# Side-chain swaps in a nanobody designed against a TusA family sulfurtransferase

The target was a sulfurtransferase TusA family protein from Colwelliaceae.

Target sequence: MKKHLEYDATAEKCPVPLVQTKLLIRQLESGQALKVLLTDPGSIQDIPKFLTMKGIRFELNKYRQNIVELTLWGN

Starting nanobody, numbered sequentially along the chain: EVQLVESGGGLVQAGDSLRLSCTASGRTLRILFMAWFRQAPGKEREFVSVILLSDGLSDYADSVRGRFSISADSAKNTVYLQMNSLKPEDTAVYYCAVNLLDERTNRINGFGSDHWGQGTQVTVSS

Predicted complex (target, then binder):
Amino acid sequence: MKKHLEYDATAEKCPVPLVQTKLLIRQLESGQALKVLLTDPGSIQDIPKFLTMKGIRFELNKYRQNIVELTLWGN
Amino acid sequence: EVQLVESGGGLVQAGDSLRLSCTASGRTLRILFMAWFRQAPGKEREFVSVILLSDGLSDYADSVRGRFSISADSAKNTVYLQMNSLKPEDTAVYYCAVNLLDERTNRINGFGSDHWGQGTQVTVSS
């Protein structure tokens, strides 16, 4: 089983979560998931906008109170 | 535990250049990212630049894009920041930071959860 990569960005503020997510996508193997944990409101808004613009599929879920989990997959 | 040692700061005039360096050390390290942050008096620490050690891909805060260049020697766990066309607004203590990959869990913690060193002072006079 291929392990997903997890990036805990809950202590980060914009623009760091977006910047690192963009770079981490480049490291994913085909079909490998990246899960990003977010609390920063700007990042929760901006990362989905970026992924939509790039045509990258993603899912958003509540992980815990005030933490959002964003999942995306490598091509 | 990771230890970070920044160096290369100083007092310079507007328009000058400086080159900062930072070496990360500790027990077995899998460093994915190295980054620079800065903090001016009375302000929050802000992102400056980041580099992904595996392929050298990098990014910058808009305020420094085109003037600063980040590079790394991944064999030495060392990151550099070439700062050109310095402005008084660049005056700050500069800190480096790393993200480590936990290979057991494939988890990366953000920079904000890490230890911060003393940093290196950069002062740009008019």

All structures and effects on binding described here are a model's predictions, presumably reasonable but not measured.

## Design 1: F33→Q + S54→N

In the starting binder, F33 of CDR1 lay against the target's helical residues Q20, L23 and L24, and S54 of CDR2 hydrogen-bonded to target Q27. Swapping both was predicted to be harmful, so the start remained the running best. N54 kept the bond to Q27, while Q33 traded the ring's packing for a hydrogen bond to Q20. Binder L57, N99 and F111 also lost contacts. A polar amide probably covered the two target leucines poorly, although the swaps were not tested separately.

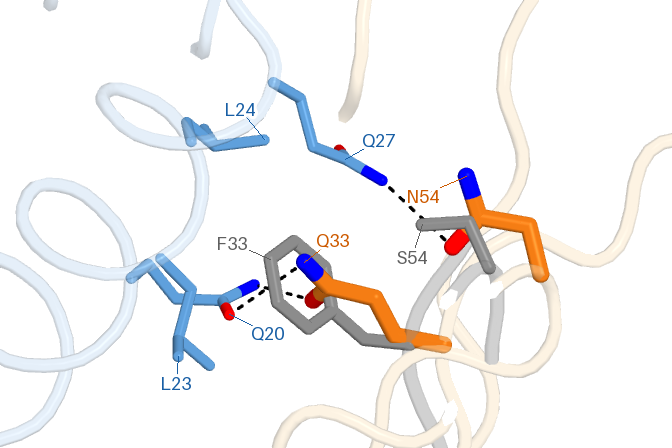
Close-up of F33→Q + S54→N with target Q20, L23, L24 and Q27, showing old side chains in gray, new ones in orange and target residues in blue. In every panel, a dashed line is a polar contact in that particular model; some don't hold up in repeat predictions, and the text doesn't count them.

## Design 2: N99→T

Binder N99, in CDR3, formed a hydrogen bond with target Q20. Threonine here was predicted to be harmless but no improvement, and was not kept. T99 only grazed Q20, which suggested that this bond was dispensable in the starting design.

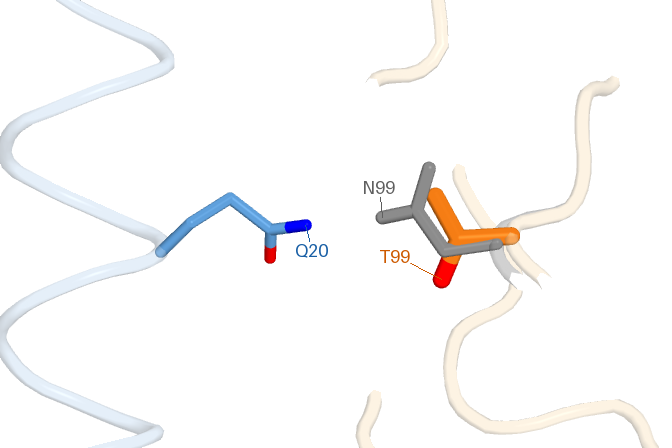
The N99→T swap beside target Q20.

## Design 3: G110→N

G110 of the binder's CDR3 made a backbone-to-backbone hydrogen bond with D8 on a target strand. Predicted affinity held steady with asparagine, and the running best stood. N110 bonded to the backbone of target D8 and A11 and rested against A9, A11 and E12, while binder F47 gained contact with target P15. These additions may simply have offset the loss of glycine's backbone pairing.

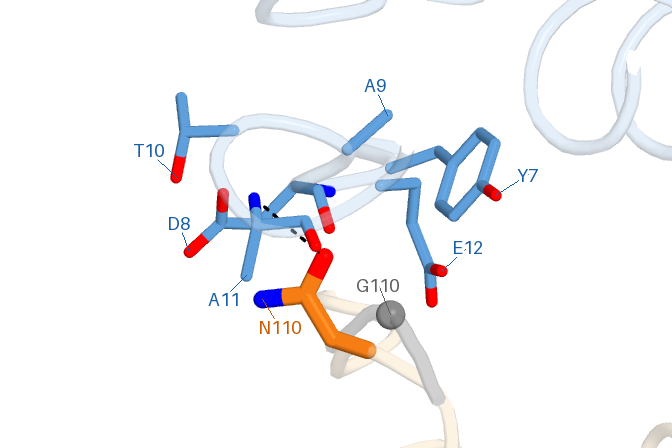
The G110→N swap with target Y7 through E12.

## Design 4: G110→F

The same glycine, paired through its backbone with target D8, was next replaced by phenylalanine. Predicted affinity fell sharply, and the swap was discarded. The model could no longer place the binder with confidence. Since asparagine had fitted, the likely obstacle was the size and rigidity of the ring.

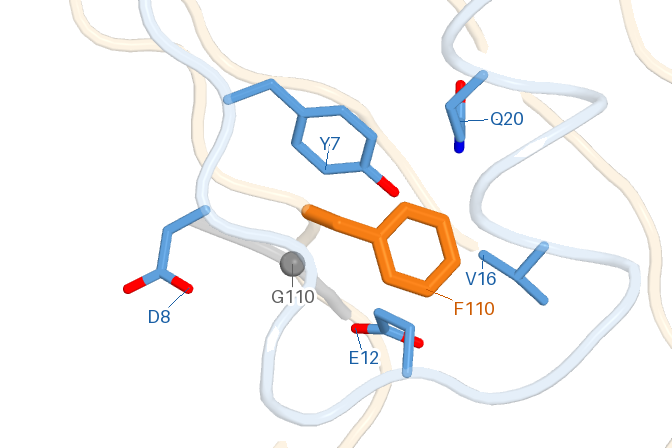
The G110→F swap with target Y7, D8, E12, V16 and Q20.

## Design 5: F33→W + L52→T

Binder F33 covered target Q20, L23 and L24, and L52 of CDR2 leaned on L23 and Q27 of the same helix. The double swap was far inferior by the score and was dropped. No reliable pose emerged. Tryptophan may have crowded the helix, or the smaller, more polar threonine may have left L23 uncovered.

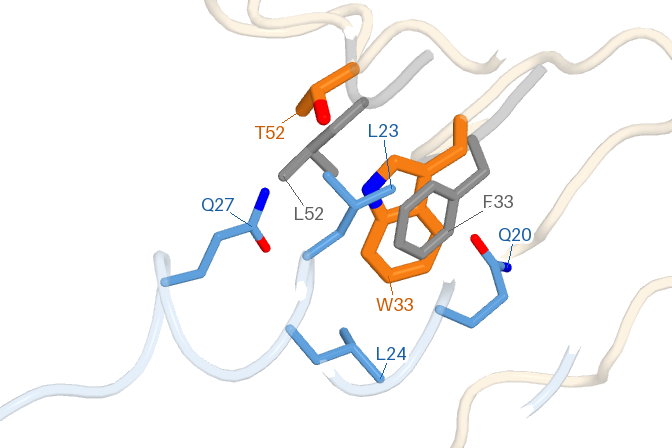
The F33→W + L52→T swaps with target Q20, L23, L24 and Q27.

## Design 6: N109→T

N109, in the binder's CDR3, made only glancing contact with target D8. The threonine variant was level with the running best by the score and was not adopted. T109 stayed equally peripheral, so neither side chain appeared to contribute much.

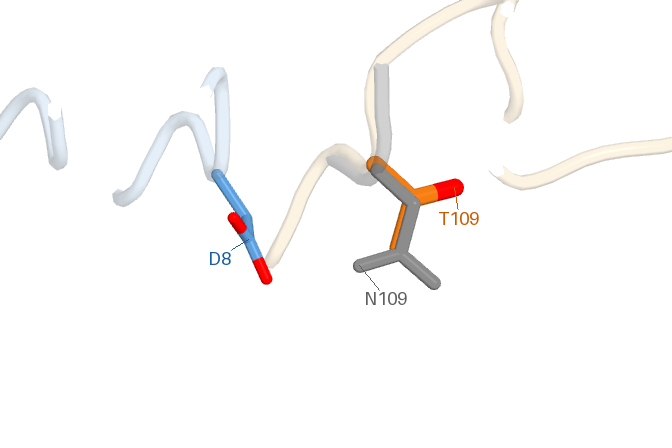
The N109→T swap beside target D8.

## Design 7: G110→L

Leucine was placed at binder G110, whose backbone bonded to that of target D8. Predicted affinity rose, and this design became the running best.

L110 gave up the backbone bond and lay against E12 in a target loop. Binder F47 gained contact with target P15, binder V50 with Q20, and binder N99 added a hydrogen bond to E12. Meanwhile, binder F111 lost its contacts with E12, and binder L57 left target L23. Leucine may have offered more nonpolar surface than asparagine while fitting more easily than phenylalanine, though the gain could also have come from the surrounding rearrangement.

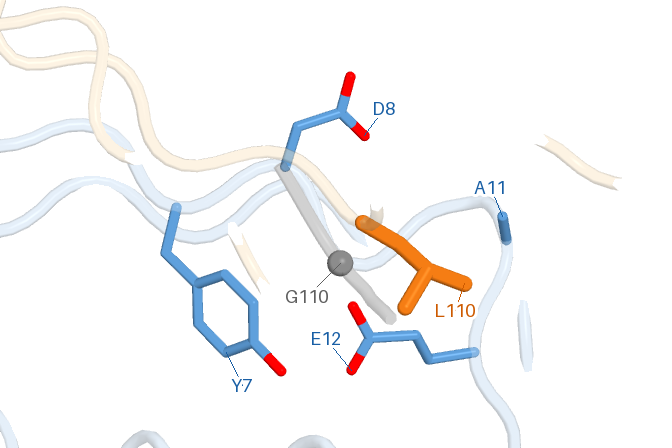
The G110→L swap with target Y7, D8, A11 and E12.

## Design 8: N106→G

Binder N106, in CDR3, rested on target L5 and paired through its backbone with E6 on the same strand. Glycine was predicted to be very harmful and was rejected. The complex had no dependable pose. Glycine can form the same backbone bond, so the likely costs were the missing contact with L5 and a floppier loop that held the strand pairing less well.

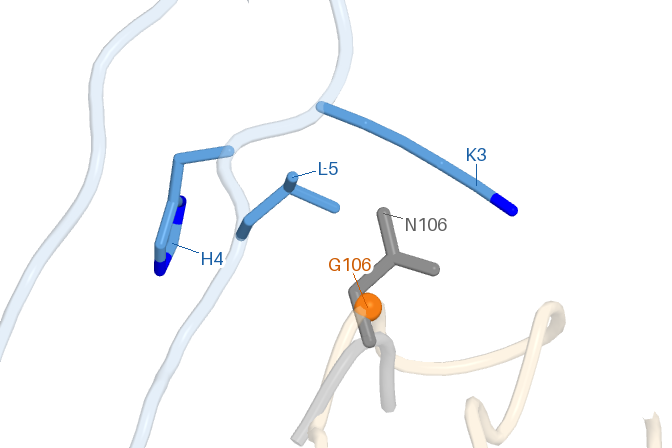
The N106→G swap with target K3, H4 and L5.

## Design 9: F33→W + N106→H

These swaps replaced binder F33, which sat on target Q20, L23 and L24, and binder N106, which met target L5 and E6. Predicted affinity fell steeply, leaving the running best unchanged. The binder's position became uncertain. Both designs containing W33 had now behaved this way, consistent with limited room over the helix, but each carried a second swap that could have been responsible.

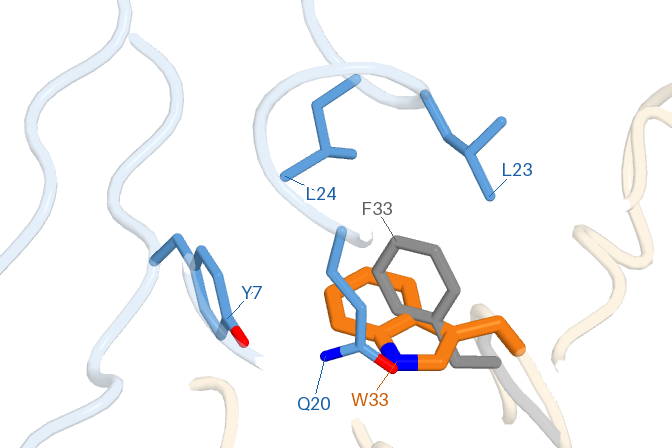
The F33→W swap, with the variant laid onto the earlier design's pose, near target Y7, Q20, L23 and L24.

## Design 10: S54→I + L57→F

In the binder's CDR2, S54 hydrogen-bonded to target Q27 and L57 lay against target R26. The pair of swaps was predicted to be strongly harmful and was not retained. No trustworthy pose remained. Isoleucine cannot replace the serine's side-chain hydrogen bond, and both swaps added nonpolar bulk beside a polar stretch of helix. Either change could have caused the loss.

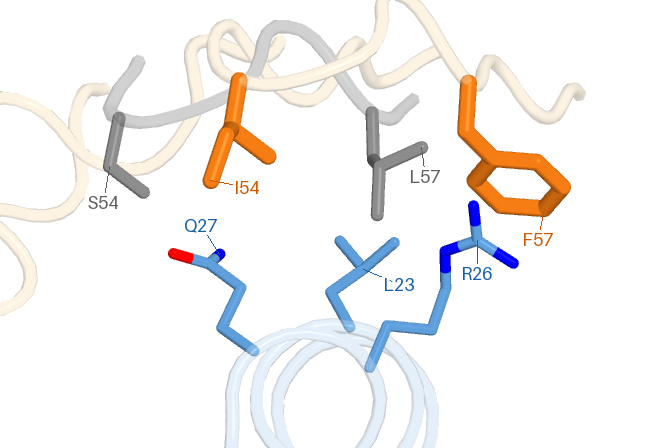
The S54→I + L57→F swaps with target L23, R26 and Q27.

## Design 11: I108→T + N109→H

Binder I108, in CDR3, formed backbone hydrogen bonds with target E6 and D8, while its side chain nestled against L5, Y7 and L24. Its neighbor N109 just brushed target D8. By the score this design was far inferior, and it was set aside. The model found no convincing pose. Threonine probably served the hydrophobic patch between strand and helix poorly, but an effect of H109 could not be excluded.

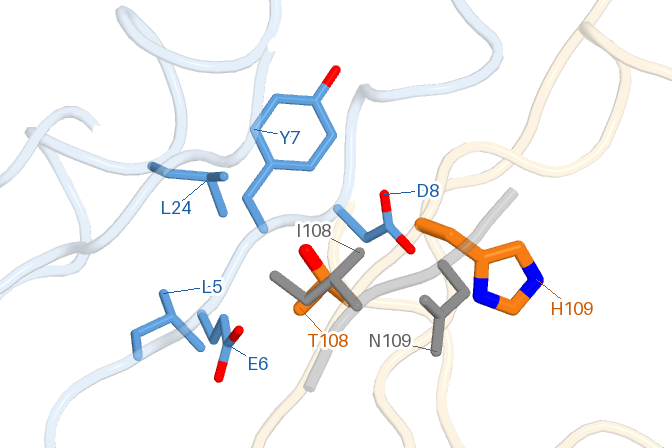
The I108→T + N109→H swaps with target L5, E6, Y7, D8 and L24.

## Design 12: L57→S

Binder L57, in CDR2, rested on target R26. Serine was predicted to be helpful, and the new running best carried both S57 and L110. S57 made only faint contact with target L23 and R26, while binder D55 settled against target Q27. A small polar residue may have suited this edge better than a hydrophobic one beside a charged arginine, and may have let CDR2 sit more comfortably.

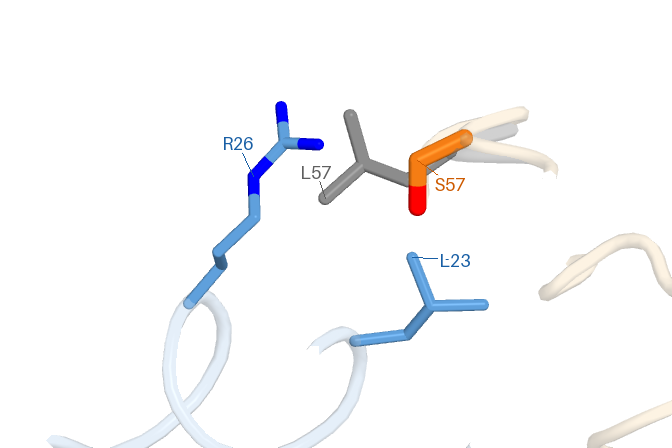
The L57→S swap with target L23 and R26.

## Design 13: N106→G

With S57 now present, binder N106 still touched target L5 and paired with the backbone of E6. Glycine again caused a large fall in predicted affinity and was not kept. As in design 8, the pose was unreliable, supporting the inference that this part of CDR3 needed a side chain or a less flexible backbone.

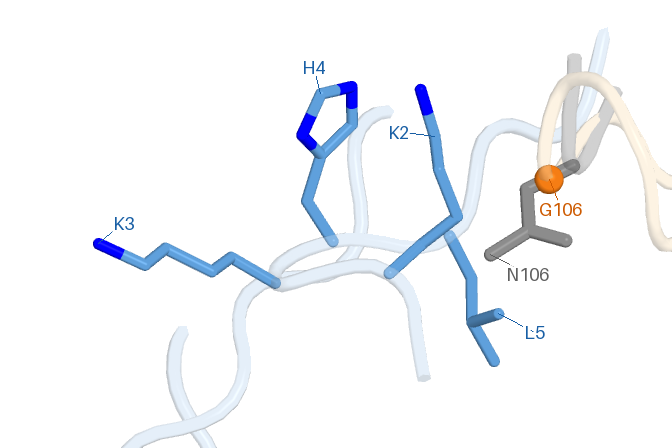
The N106→G swap with target K2, K3, H4 and L5.

## Design 14: S58→T

S58 of the binder's CDR2 scarcely reached target L23. Threonine was predicted to be very harmful, and the running best stood. T58 grazed target R26 instead, and the salt bridge between binder framework residue E44 and target K13 disappeared. The added methyl group may have shifted the binder's seating, but the local contacts did not explain so large an effect.

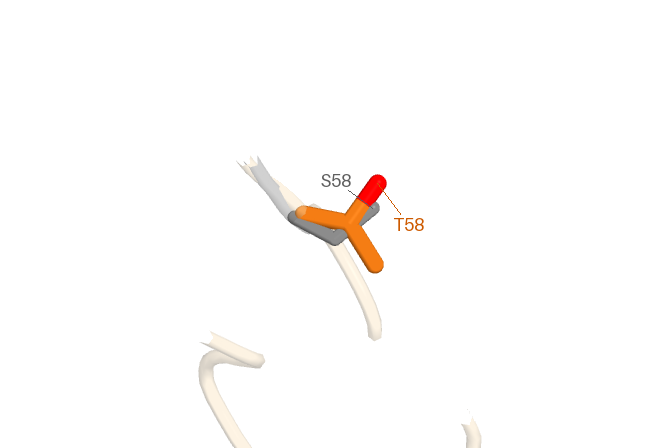
The S58→T swap, with the old binder laid onto the new pose and no target residue close enough to be drawn.

## Design 15: L110→G

Binder L110, which lay against target E12, was returned to glycine with S57 retained. The result was inferior by the score, so leucine stayed. G110 recovered its backbone bond to target D8, and binder F111 regained a bond to E12 and contact with V16 and Q20. However, binder V50 and D55 lost their packing on target Q20 and Q27, respectively, and binder N99 lost its bond to E12. As in design 7, the arrangement around leucine seemed preferable while position 99 was asparagine.

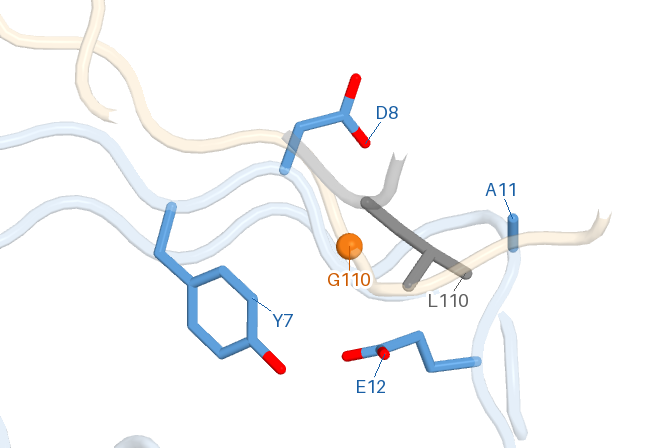
The L110→G swap with target Y7, D8, A11 and E12.

## Design 16: I108→M

Binder I108 contacted target L5, Y7 and L24 and was paired with the backbone of E6 and D8. Predicted affinity fell heavily with methionine, which was rejected. The binder could not be positioned with confidence. This single swap suggested that hydrophobicity alone was insufficient. Isoleucine's compact, β-branched shape probably both fitted the patch and favored the extended backbone needed for strand pairing.

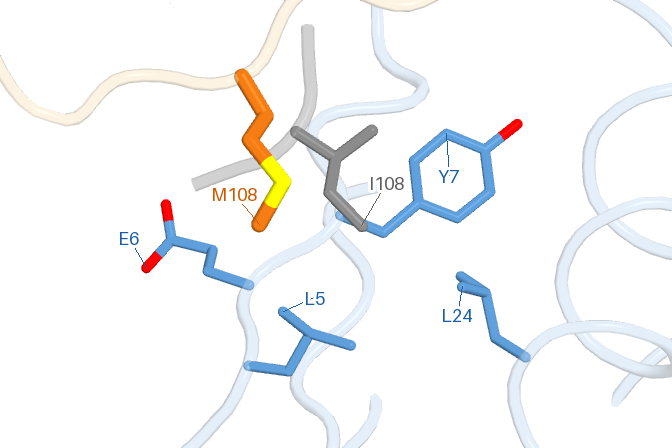
The I108→M swap, with the variant laid onto the earlier design's pose, near target L5, E6, Y7 and L24.

## Design 17: N99→S + L110→G

In the running best, binder N99 hydrogen-bonded to target E12 and Q20, and binder L110 rested on E12. The combination was superior by the score and became the running best, carrying S57, S99 and the original G110.

S99 bonded to Q20 alone. As in design 15, G110 paired with target D8, binder F111 re-engaged E12, V16 and Q20, and binder V50 and D55 lost packing. That design differed from this one only at position 99, so serine accounted for the improvement when glycine occupied 110. The contacts did not fully explain why. Serine may have reached Q20 with less crowding than asparagine, whereas threonine in design 2 had been small but missed the bond.

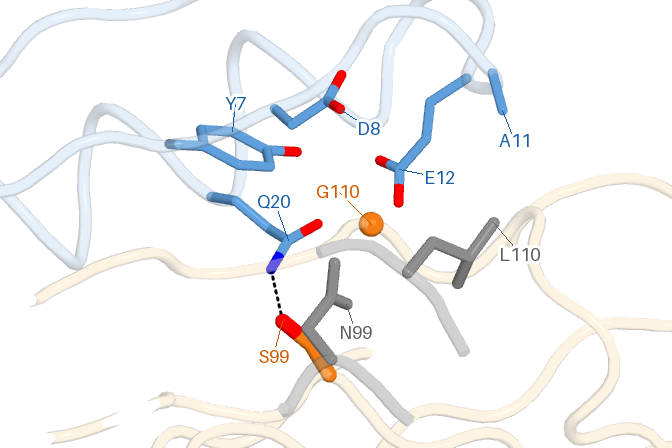
The N99→S + L110→G swaps with target Y7, D8, A11, E12 and Q20.

## Design 18: F111→L

Binder F111, in CDR3, bonded through its backbone to target E12 and lay across E12, V16 and Q20. Leucine was predicted to be harmless, with no gain, and phenylalanine was retained. L111 kept the backbone bond but packed only against Q20, and binder S99 lost its bond to that residue. Neither the aromatic ring nor the S99 bond therefore seemed essential.

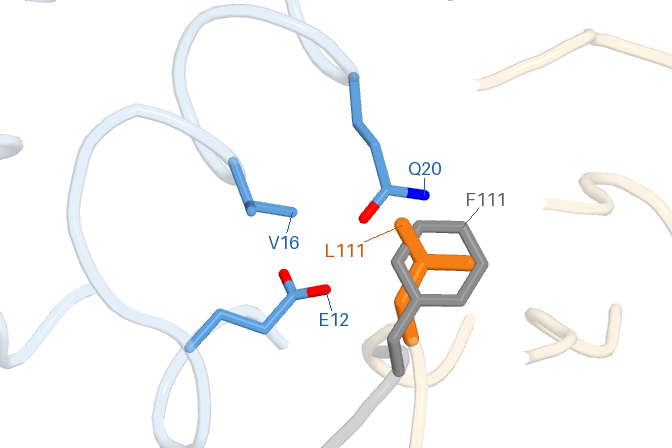
The F111→L swap with target E12, V16 and Q20.

## Design 19: I108→T + F111→W

Binder I108 paired with the backbone of target E6 and D8 and touched Y7 and L24, while binder F111 bonded to E12 and covered E12, V16 and Q20. Predicted affinity fell substantially, and neither swap was kept.

T108 preserved the strand pairing and the Y7 contact but lost L24. W111 kept its E12 contacts and added a hydrogen bond to Q20, but left V16. Binder S57 and N106 gained contacts with target R26 and K3, while binder F47, D55 and S99 lost interactions with P15, Q27 and Q20, respectively. New polar bonds apparently did not make up for lost hydrophobic packing, though neither swap could be blamed alone.

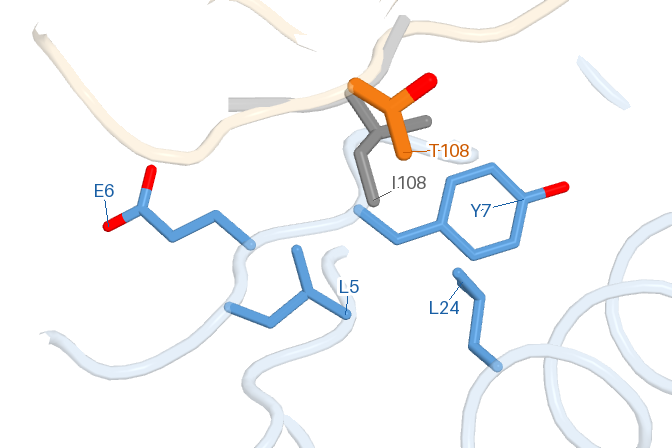
The I108→T swap with target L5, E6, Y7 and L24.

## The final design and what the target favors

Design 17 was the overall best. It was far superior to the start by the score and had a confidently predicted interface, yet differed only by L57→S + N99→S.

Final nanobody sequence: EVQLVESGGGLVQAGDSLRLSCTASGRTLRILFMAWFRQAPGKEREFVSVILLSDGSSDYADSVRGRFSISADSAKNTVYLQMNSLKPEDTAVYYCAVSLLDERTNRINGFGSDHWGQGTQVTVSS

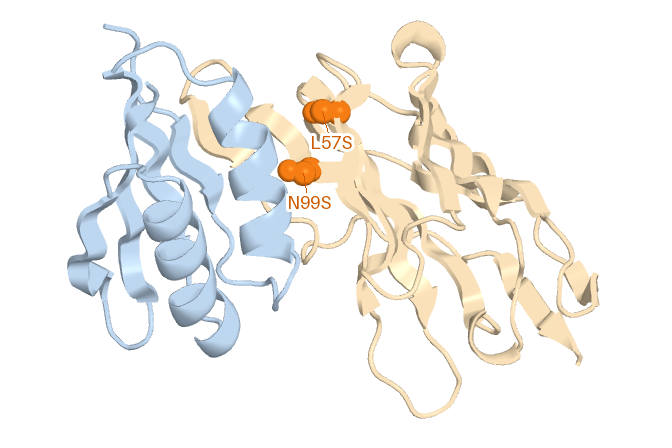
The whole final complex, with the target in pale blue, the binder in pale orange and side chains that differ from the start as orange spheres.

The predictions favored a CDR3 that paired with the target's strand, through the backbones of binder N106, I108 and G110 against target E6 and D8, with binder R107 forming a salt bridge to E6. They favored asparagine over glycine at 106 and a branched hydrophobic side chain at 108, where isoleucine reached target Y7 and L24. Glycine at 110 did well alongside S99, and leucine did better than glycine alongside N99. Position 111 accepted phenylalanine or leucine.

On the target's helix, the favored binder placed F33 and L52 over L23 and its neighbors, with framework F37 and F47 against V16. Polar side chains took the polar sites, with binder S99 at target Q20, S54 and D55 at Q27, and E44 at K13 in the nearby loop. At binder position 57, a small polar residue was preferred to leucine. Of these residues, F37, E44, F47, D55 and R107 were never swapped, so their roles rested on modelled contacts alone.

The predictions argued against glycine at 106, methionine at 108, phenylalanine at 110 and threonine at 58. With less certainty, because the swaps came in pairs, they also argued against replacing F33, putting threonine at 108 or adding hydrophobic bulk to CDR2. Overall, they favored preserving the strand pairing and hydrophobic contacts while making polar-facing side chains small.